# An antibody against a Panagrolimaus peptidase A2 domain, mutation by mutation

Let's begin with the surface our antibody covers. It belongs to a peptidase A2 domain-containing protein from Panagrolimaus, and it is made mostly of loops and strands. The loops offer exposed backbone, lysines and a tyrosine, while the strands present arginines, a glutamate and a tryptophan.

Here is the target: MPLCRKILSFDQENVPKIMISPKINGKVFEFILDTGAFATMANKEVWEAIGKPYLHPSNRAVGGIGGHVLPLGRCRVSVEIHGKTSREWLYIIENGMMLFGRNWIDSLTIKIEH

And here is the starting antibody Fv: VH: QVQLQQSGPDVVRPGVSVKISCKGSGYSVTLPWAHWVKQSHAKSLEWIGVINLNDGNPKYNQKFKGKAAITVDKSSSTAYLELARLTSEDSAIYYCASGNDLFLFEYWGQGTSVTVSS VL: DIVLTQSPATLSVTPGDSVSLSCRASQTVDDLLHWYQQKSHESPRLLIKYAKVLQSGIPSRFSGSGSGTDFTLSINSVETEDFGMYFCQQDEKWPATFGAGTKLELK

In silico complex, binder last:
């Protein structure tokens, strides 16, 4: 079972963040775990760093607790976390936070431990 | 533009090994994947495996575990396929392939013919 | 492994004919299916990605359709340079797999 290590930090809103670091297409990135977001999303810089995979059209707004945006698209990626590997959809946004959403939490069986 | 250049043909005897190279140029050094594909006498295509250029870790089709070894030299932008303990069943054309997506083969090398003869 | 079954095995046509090539998957691959052309003594060439998206530089007489398990590559008005082998390939699951191919040949 993948294990998420909690890193407590306070942002401008004094809200603790839980961080998780998946390997996506062979590169490690830091994401904020966000159970209020369905879609796992990353910015354009991440998309470029993982090789600019084909962006499938997406007409639905994505987001989490902080609001929703229209993505540039979604791409199929290889995700590895704690030795577990799967094929997943990653939504790409122009700007914004790196959110690890419910689609990956559920499919990768992520557990949060205190 | 991306180009993949493979090493030339080999004729070898059974029981030895062969190592095939695939050198990338153009934008290929930014692509995360290097694949190898076998095309046998019946013209069927079989995916052998891939190496991720970001972490250097190969993954194989189970059928080719123990037969194939995939490595990369990032400094020269060259991927390698080594085939061990060759038999006549290994006689084929071997292609390298790459792309932006894991299993979308956008760019292909010219192929390397391996002939195993007694 | 996901098995891809292509039919027919051989298709004999006259230039100007319009044709359709079939690929059927043993389980759903959604739209994660690609088509390649291989002419005699050449490497494969990507034609259609994600079932329906024409690759850059491919003539518009080629098109793809389907989703799930049933896919079609269509060639509207075959030209002499189109003769060769056509392969489908699935992208949904490890390991990547190919169909056995359809040979398009002059009648």
């Amino acid at each position: 079972m993948p294990l998420c290590r909690k890193i407590l930090s306070f942002d401008q809103e004094n809200v603790p963040k839980i961080m998780i670091s998946p390997k996506i297409n062979g590169k490690v990135f830091e994401f904020i775990l966000d159970t209020g977001a369905f879609a796992t999303m990353a910015n354009k810089e991440v998309w470029e760093a993982i090789g600019k995979p084909y962006l499938h059209p997406s007409n639905r707004a994505v987001g989490g607790i902080g609001g929703h945006v229209l993505p540039l698209g979604r791409c199929r990626v290889s995700v590895e976390i704690h030795g577990k590997t799967s094929r997943e959809w990653l939504y790409i946004i122009e700007n914004g936070m790196m959110l690890f959403g419910r689609n990956w939490i559920d499919s990768l069986t992520i557990k949060i431990e205190h | 533009q991306v180009q993949l250049q493979q090493s030339g043909p080999d004729v070898v005897r059974p029981g030895v090994s062969v190592k095939i190279s695939c050198k990338g140029s153009g934008y290929s050094v930014t692509l995360p994947w290097a694949h190898w594909v076998k095309q046998s006498h019946a013209k069927s295509l079989e995916w052998i495996g891939v190496i991720n250029l970001n972490d250097g870790n190969p993954k194989y089709n189970q059928k080719f575990k123990g037969k194939a070894a995939i490595t990369v030299d990032k400094s020269s932008s060259t991927a390698y396929l080594e085939l061990a303990r060759l038999t006549s069943e290994d006689s084929a054309i071997y292609y390298c392939a790459s792309g932006n997506d894991l299993f979308l083969f956008e760019y292909w090398g010219q192929g390397t013919s391996v002939t195993v003869s007694s | 492994d996901i098995v891809l079954t292509q039919s027919p095995a051989t298709l004999s046509v006259t230039p100007g004919d319009s044709v359709s090539l079939s690929c059927r998957a043993s389980q759903t691959v959604d739209d994660l299916l690609h088509w390649y052309q291989q002419k005699s003594h050449e490497s494969p060439r990507l034609l259609i990605k994600y079932a329906k998206v024409l690759q850059s530089g491919i003539p518009s007489r080629f098109s793809g359709s389907g989703s799930g398990t049933d896919f079609t590559l269509s060639i509207n008005s075959v030209e002499t340079e189109d003769f060769g082998m056509y392969f489908c390939q699935q992208d949904e699951k490890w390991p990547a797999t190919f169909g056995a191919g359809t040979k398009l040949e002059l009648k």

HC and LC mark the antibody's heavy and light chains, each numbered sequentially rather than by an antibody scheme. All the structures are computed, so every effect on binding is a prediction and not a measurement.

At the outset, the heavy chain meets the target loops around Asn25 and Pro53, and reaches target Arg87. The light chain lies against target Tyr54, His56 and Trp89 and pairs acidic side chains with target Arg76 and Arg87. This design is our first running best, and each step mutates whichever design holds that place.

## Step 1: HC G56E

Think of HC G56E as a predicted upgrade to binding. Neither the glycine nor the glutamate at this CDR-H2 position keeps a lasting contact with the target, so contacts don't explain the gain. Perhaps replacing glycine steadies the loop. We carry the mutation forward.

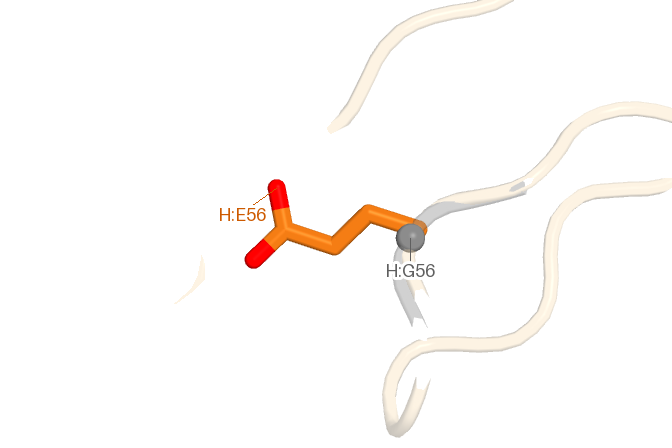
HC G56E, with the old side chain gray and the new one orange; target residues are blue in close-ups, though none is near enough to appear here. Here and below, any dashes link polar atoms that lie close in one sampled model; the discussion ignores those that don't recur across predictions.

## Step 2: HC N100R and LC L32F

Given HC N100R and LC L32F, the variant is expected to surpass the running best in binding the target. In CDR-H3, the asparagine's hydrogen bond to the backbone of target Gly51 gives way to an arginine lying against target Lys52. In CDR-L1, leucine touches target Arg76 and Trp89, while phenylalanine rests on the tryptophan, a plausible partner for an aromatic ring.

Elsewhere, HC Trp33 picks up target Ser78, and LC Trp94 eases off target Arg87. We can't divide the credit between the mutations, and both stay.

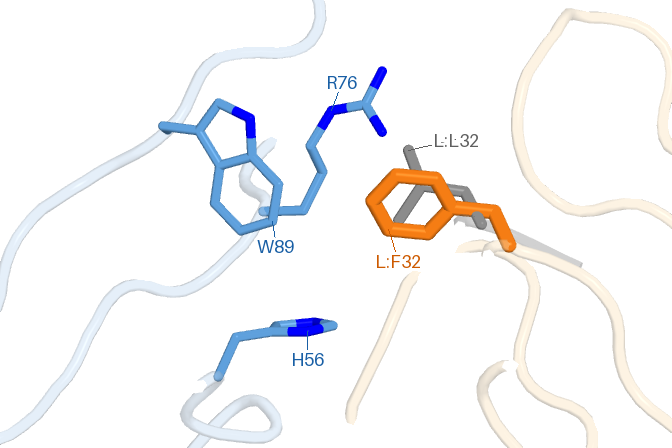
LC L32F with target His56, Arg76 and Trp89.

## Step 3: HC N54E

With HC N54E, the modelled association with the target seems to deteriorate. This CDR-H2 asparagine hydrogen-bonds to the backbone of target Asn25 and sits against target Gly26 and Lys27. Glutamate keeps the packing but loses the bond, and HC Trp33 lets go of target Ser78. An amide can donate a hydrogen bond and a carboxylate cannot, which may be the reason. The asparagine stays.

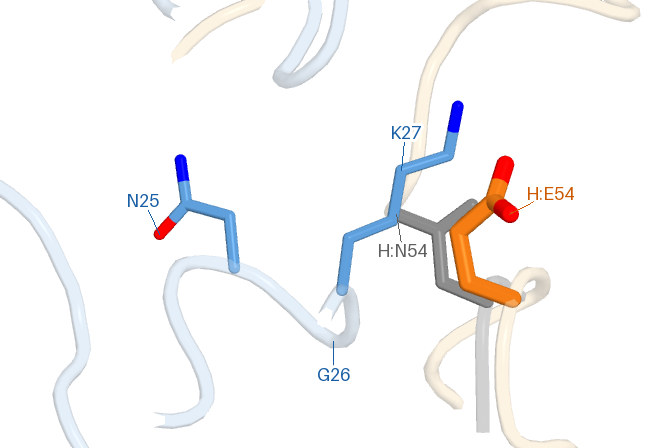
HC N54E beside target Asn25, Gly26 and Lys27.

## Step 4: LC E92L

Bearing LC E92L, the antibody is predicted to bind with about the same strength. The CDR-L3 glutamate forms a salt bridge with target Arg76, whereas leucine only grazes target Arg76 and Arg87. So the bridge appears to be worth little, as often happens when water competes for the charges. The running best is unchanged.

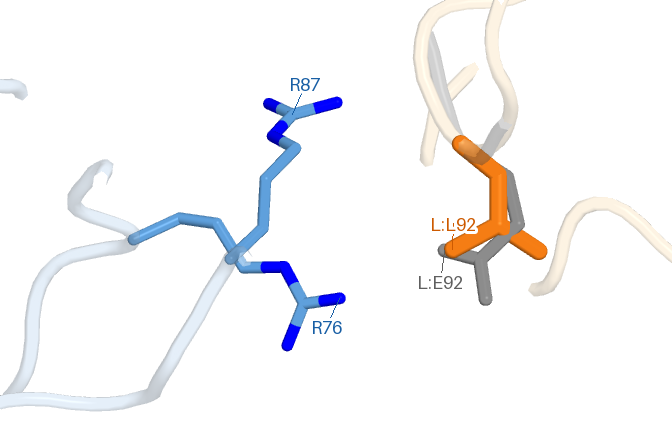
LC E92L with target Arg76 and Arg87.

## Step 5: HC T30I, D55E and D101S

Think of HC T30I, D55E and D101S together as a large downgrade to predicted binding. The variant can't be placed reliably on the target, so we have only the old contacts to go on.

HC Thr30, in CDR-H1, just brushes target Gly51. HC Asp55, in CDR-H2, forms a salt bridge with target Lys23 and touches target Gly26, close to the like charge of target Glu80. HC Asp101, in CDR-H3, rests on target Pro53 and hydrogen-bonds to the backbone of target Tyr54. Lengthening one aspartate or shortening the other could spoil that geometry. We keep none of them.

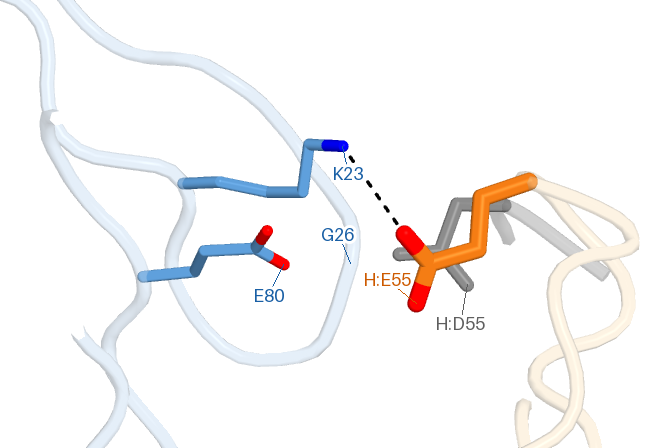
HC D55E among target Lys23, Gly26 and Glu80.

## Step 6: HC T30N, HC D101N and LC F32K

Given HC T30N, HC D101N and LC F32K, binding is expected to fall far short of the running best. Again, no dependable complex emerges. HC Thr30 has little contact to lose, but HC Asp101 gives up its charge beside the backbone of target Tyr54, and the ring on target Trp89 becomes a positive charge near target arginines. Either could be costly, and the set is dropped.

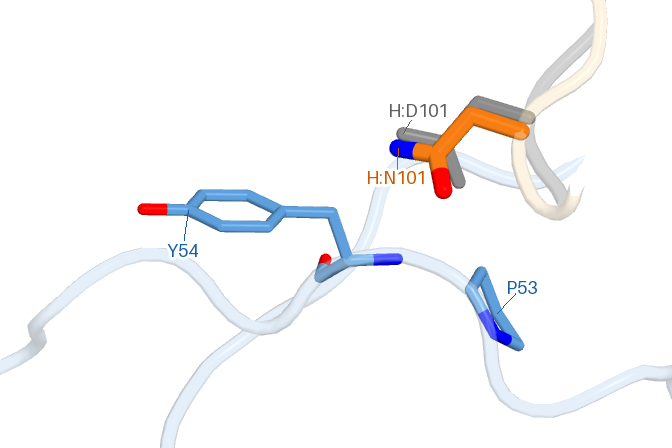
HC D101N with target Pro53 and Tyr54, the variant laid onto the earlier design's pose.

## Step 7: HC N57K, LC E92L and LC W94E

With HC N57K, LC E92L and LC W94E, the computed association seems to improve. In CDR-H2, an asparagine that hardly reaches target Glu80 becomes a lysine that forms a salt bridge with it, despite target Lys23 nearby. In CDR-L3, LC E92L again gives up the bridge to target Arg76, and LC W94E trades a faint touch on target Arg87 for no stable contact.

Remember that LC E92L alone looks neutral. That makes the new bridge a tempting explanation, but we can't separate it from LC W94E. All three join the running best.

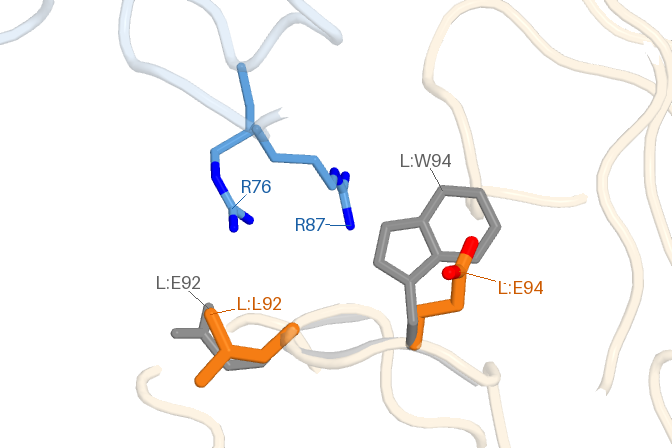
LC E92L and LC W94E with target Arg76 and Arg87.

## Step 8: HC L102Y

Bearing HC L102Y, the antibody is predicted to bind far less strongly. Both leucine and tyrosine at this CDR-H3 position lie against target Arg87, so the contacts alone don't account for the loss. One reading is that the space suits leucine's size and shape better than a long, rigid ring. Leucine stays.

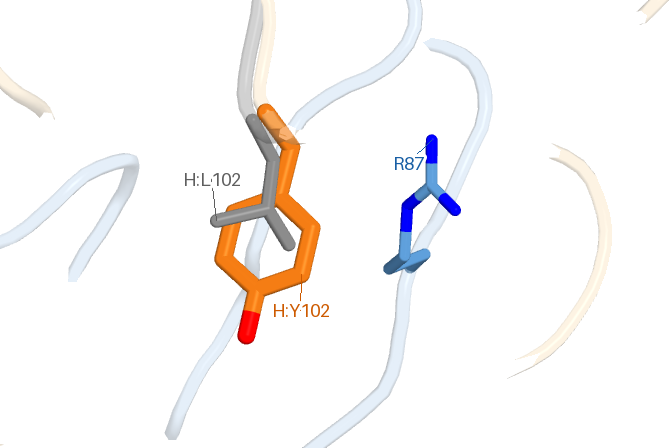
HC L102Y beside target Arg87.

## Step 9: LC F32I and Y50G

Think of LC F32I with Y50G as a steep downgrade to modelled binding. In the running best, LC Phe32 now touches both target Arg76 and Trp89, and isoleucine keeps only the arginine. LC Tyr50, in CDR-L2, lies against target Tyr54 and His56, and glycine holds neither.

The interface also rearranges. HC Arg100 gains a hydrogen bond to the backbone of target Lys52, and the backbone of LC Leu92 bonds to target Arg76. HC Asp101 shifts its packing from target Pro53 to Tyr54, and HC Trp33 loses target Ser78. Apparently the new contacts can't make up for the missing rings. We discard the pair.

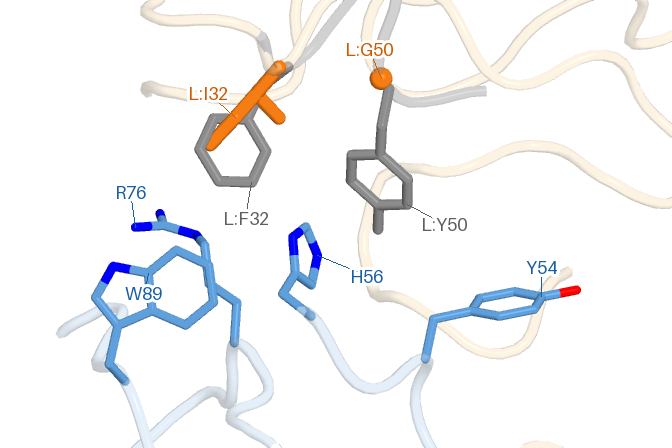
LC F32I and LC Y50G with target Tyr54, His56, Arg76 and Trp89.

## Step 10: HC T30Y

Given HC T30Y, the variant is expected to roughly equal the running best in binding. Tyrosine, like threonine, merely skims target Gly51. This looks like a rim position, with room for bulk but no reward for it. We stay with threonine.

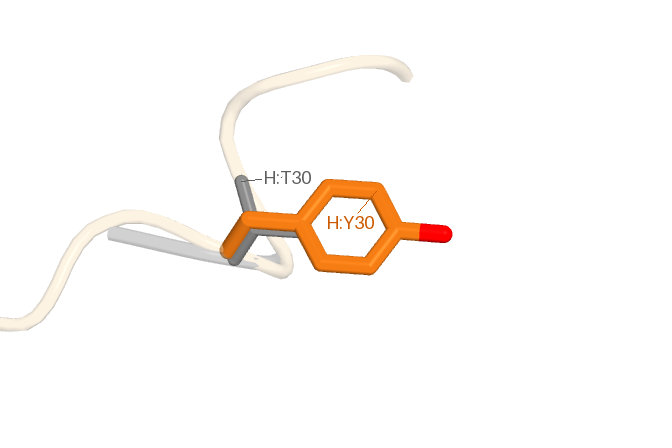
HC T30Y, with no target residue close enough to be drawn.

## Step 11: LC Y50L and D91L

With LC Y50L and D91L, the predicted association deteriorates sharply, and the antibody's placement becomes uncertain. One mutation removes the ring against target Tyr54 and His56. The other removes the CDR-L3 aspartate that holds target Arg87 through a salt bridge, alongside a backbone hydrogen bond. Leucine supplies neither a flat face nor a charge, so either loss might be responsible. Neither mutation is kept.

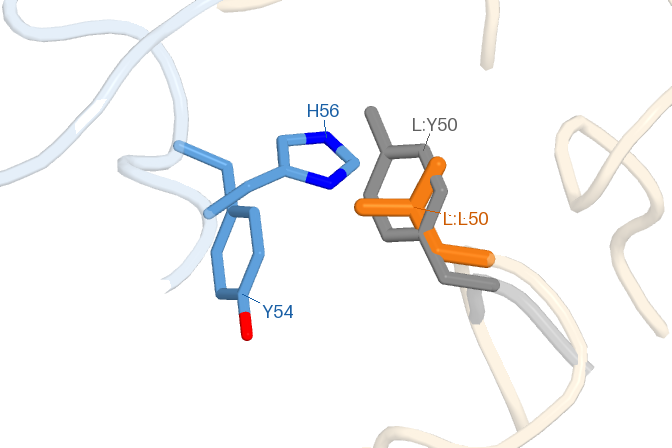
LC Y50L beside target Tyr54 and His56.

## Step 12: HC L31M, R100T and L102S

Bearing HC L31M, R100T and L102S, the antibody is computed to bind much more weakly. In CDR-H1, methionine loses leucine's slight touch on target Gly51. HC Arg100 by now only skirts the target loop from Gly51 to Tyr54, and threonine does much the same, short of the tyrosine.

The clearest change is at HC Leu102, where serine scarcely reaches target Arg87, and HC Trp33 also loses target Ser78. Lost leucine packing would fit step 8, although it isn't isolated here. The running best stands.

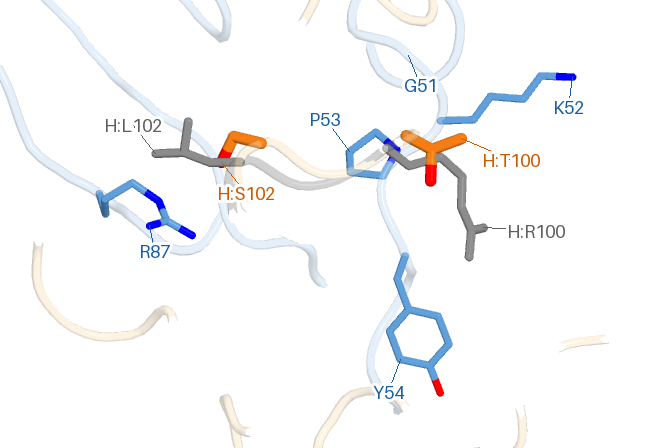
HC R100T and HC L102S with target Gly51, Lys52, Pro53, Tyr54 and Arg87.

## Step 13: LC K49D

Think of LC K49D as a major downgrade to expected binding. Notice that this lysine is a framework residue, yet it lies against target Tyr54. With aspartate, no trustworthy bound arrangement appears. A long, positive side chain plausibly suits that ring in a way a short, negative one cannot. We keep the lysine.

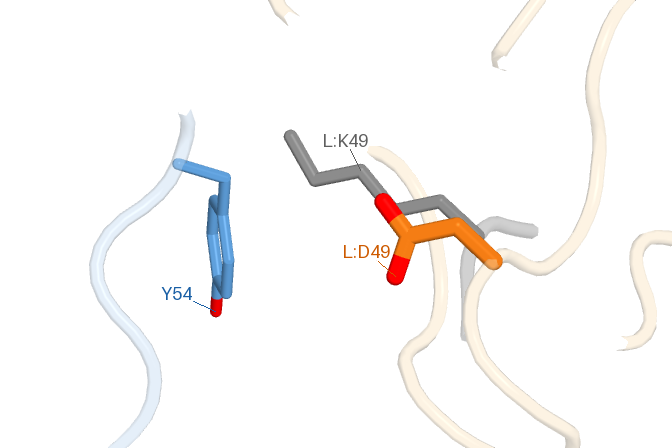
LC K49D next to target Tyr54.

## Step 14: HC D101M and L102F

Given HC D101M and L102F, the variant is expected to fall well below the running best, and its position on the target is unresolved. Methionine lacks the carboxylate that seems to suit the backbone of target Tyr54, while phenylalanine again puts a ring where leucine meets target Arg87. Both echo earlier losses, and we can't apportion this one. Both are left behind.

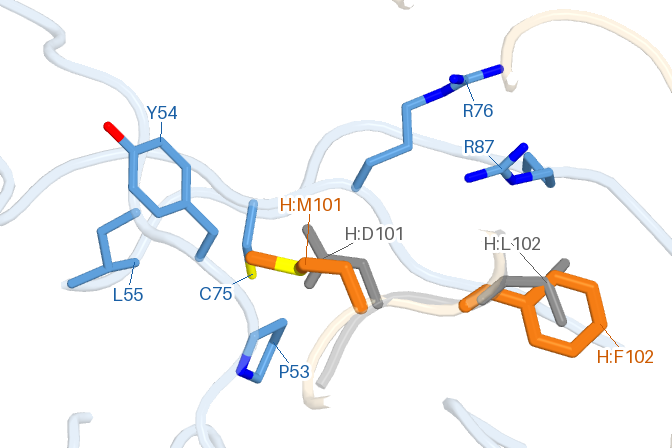
HC D101M and HC L102F laid onto the earlier design's pose, with target residues including Pro53, Tyr54, Arg76 and Arg87.

## Step 15: HC N52I and LC Y50T

With HC N52I and LC Y50T, the modelled association seems to deteriorate badly, leaving no convincing complex. HC Asn52, in CDR-H2, hydrogen-bonds to the backbone of target Asn25, which an isoleucine side chain cannot do. Threonine is probably too small to cover target Tyr54 and His56. Either change could matter, and we adopt neither.

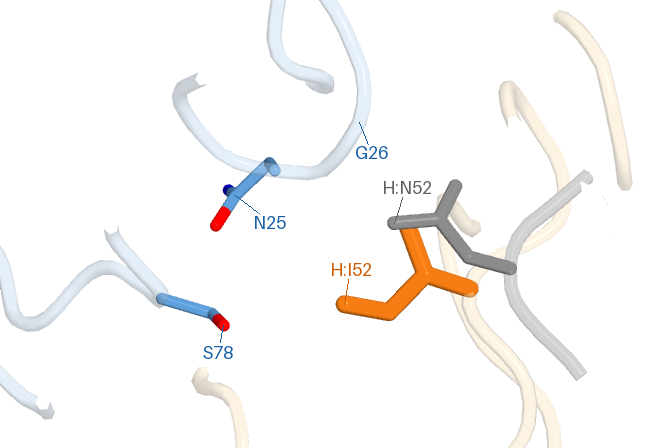
HC N52I with target Asn25, Gly26 and Ser78.

## The final design

The best design overall comes from step 7. It carries HC G56E, N57K and N100R with LC L32F, E92L and W94E. It is predicted to bind far better than the start, and its interface is modelled with confidence.

Here is its sequence: VH: QVQLQQSGPDVVRPGVSVKISCKGSGYSVTLPWAHWVKQSHAKSLEWIGVINLNDEKPKYNQKFKGKAAITVDKSSSTAYLELARLTSEDSAIYYCASGRDLFLFEYWGQGTSVTVSS VL: DIVLTQSPATLSVTPGDSVSLSCRASQTVDDFLHWYQQKSHESPRLLIKYAKVLQSGIPSRFSGSGSGTDFTLSINSVETEDFGMYFCQQDLKEPATFGAGTKLELK

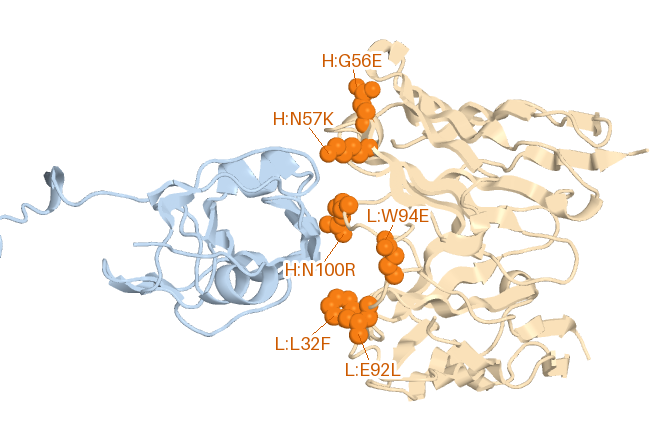
The whole final complex, with the target pale blue, the antibody pale orange and the side chains that differ from the start as orange spheres.

## What this target wants

So what do the predictions favor? First, they favor side chains that cover the target's rings: LC Tyr50 on target Tyr54 and His56, the long, positive LC Lys49 on target Tyr54, and LC Phe32 on target Trp89 and Arg76. Of these, only the lysine is tested alone.

Second, they favor short polar side chains at exposed backbone, with HC Asn52 and HC Asn54 at target Asn25, and HC Asp101 at target Tyr54. The evidence is cleanest for HC Asn54, since the others change only in combinations. HC Trp33, never mutated, adds packing against target Asn25 and Ser78.

Third, they favor a medium-sized aliphatic residue, HC Leu102, against target Arg87. The best design also pairs LC Asp91 with that arginine, HC Asp55 with target Lys23 and HC Lys57 with target Glu80, though none of these bridges is tested separately. The bridge to target Arg76 appears dispensable, and HC Thr30 tolerates a tyrosine.

Finally, the predictions argue against an acid in place of LC Lys49 or HC Asn54, against a ring in place of HC Leu102, and against combinations that remove LC Tyr50 or HC Asp101.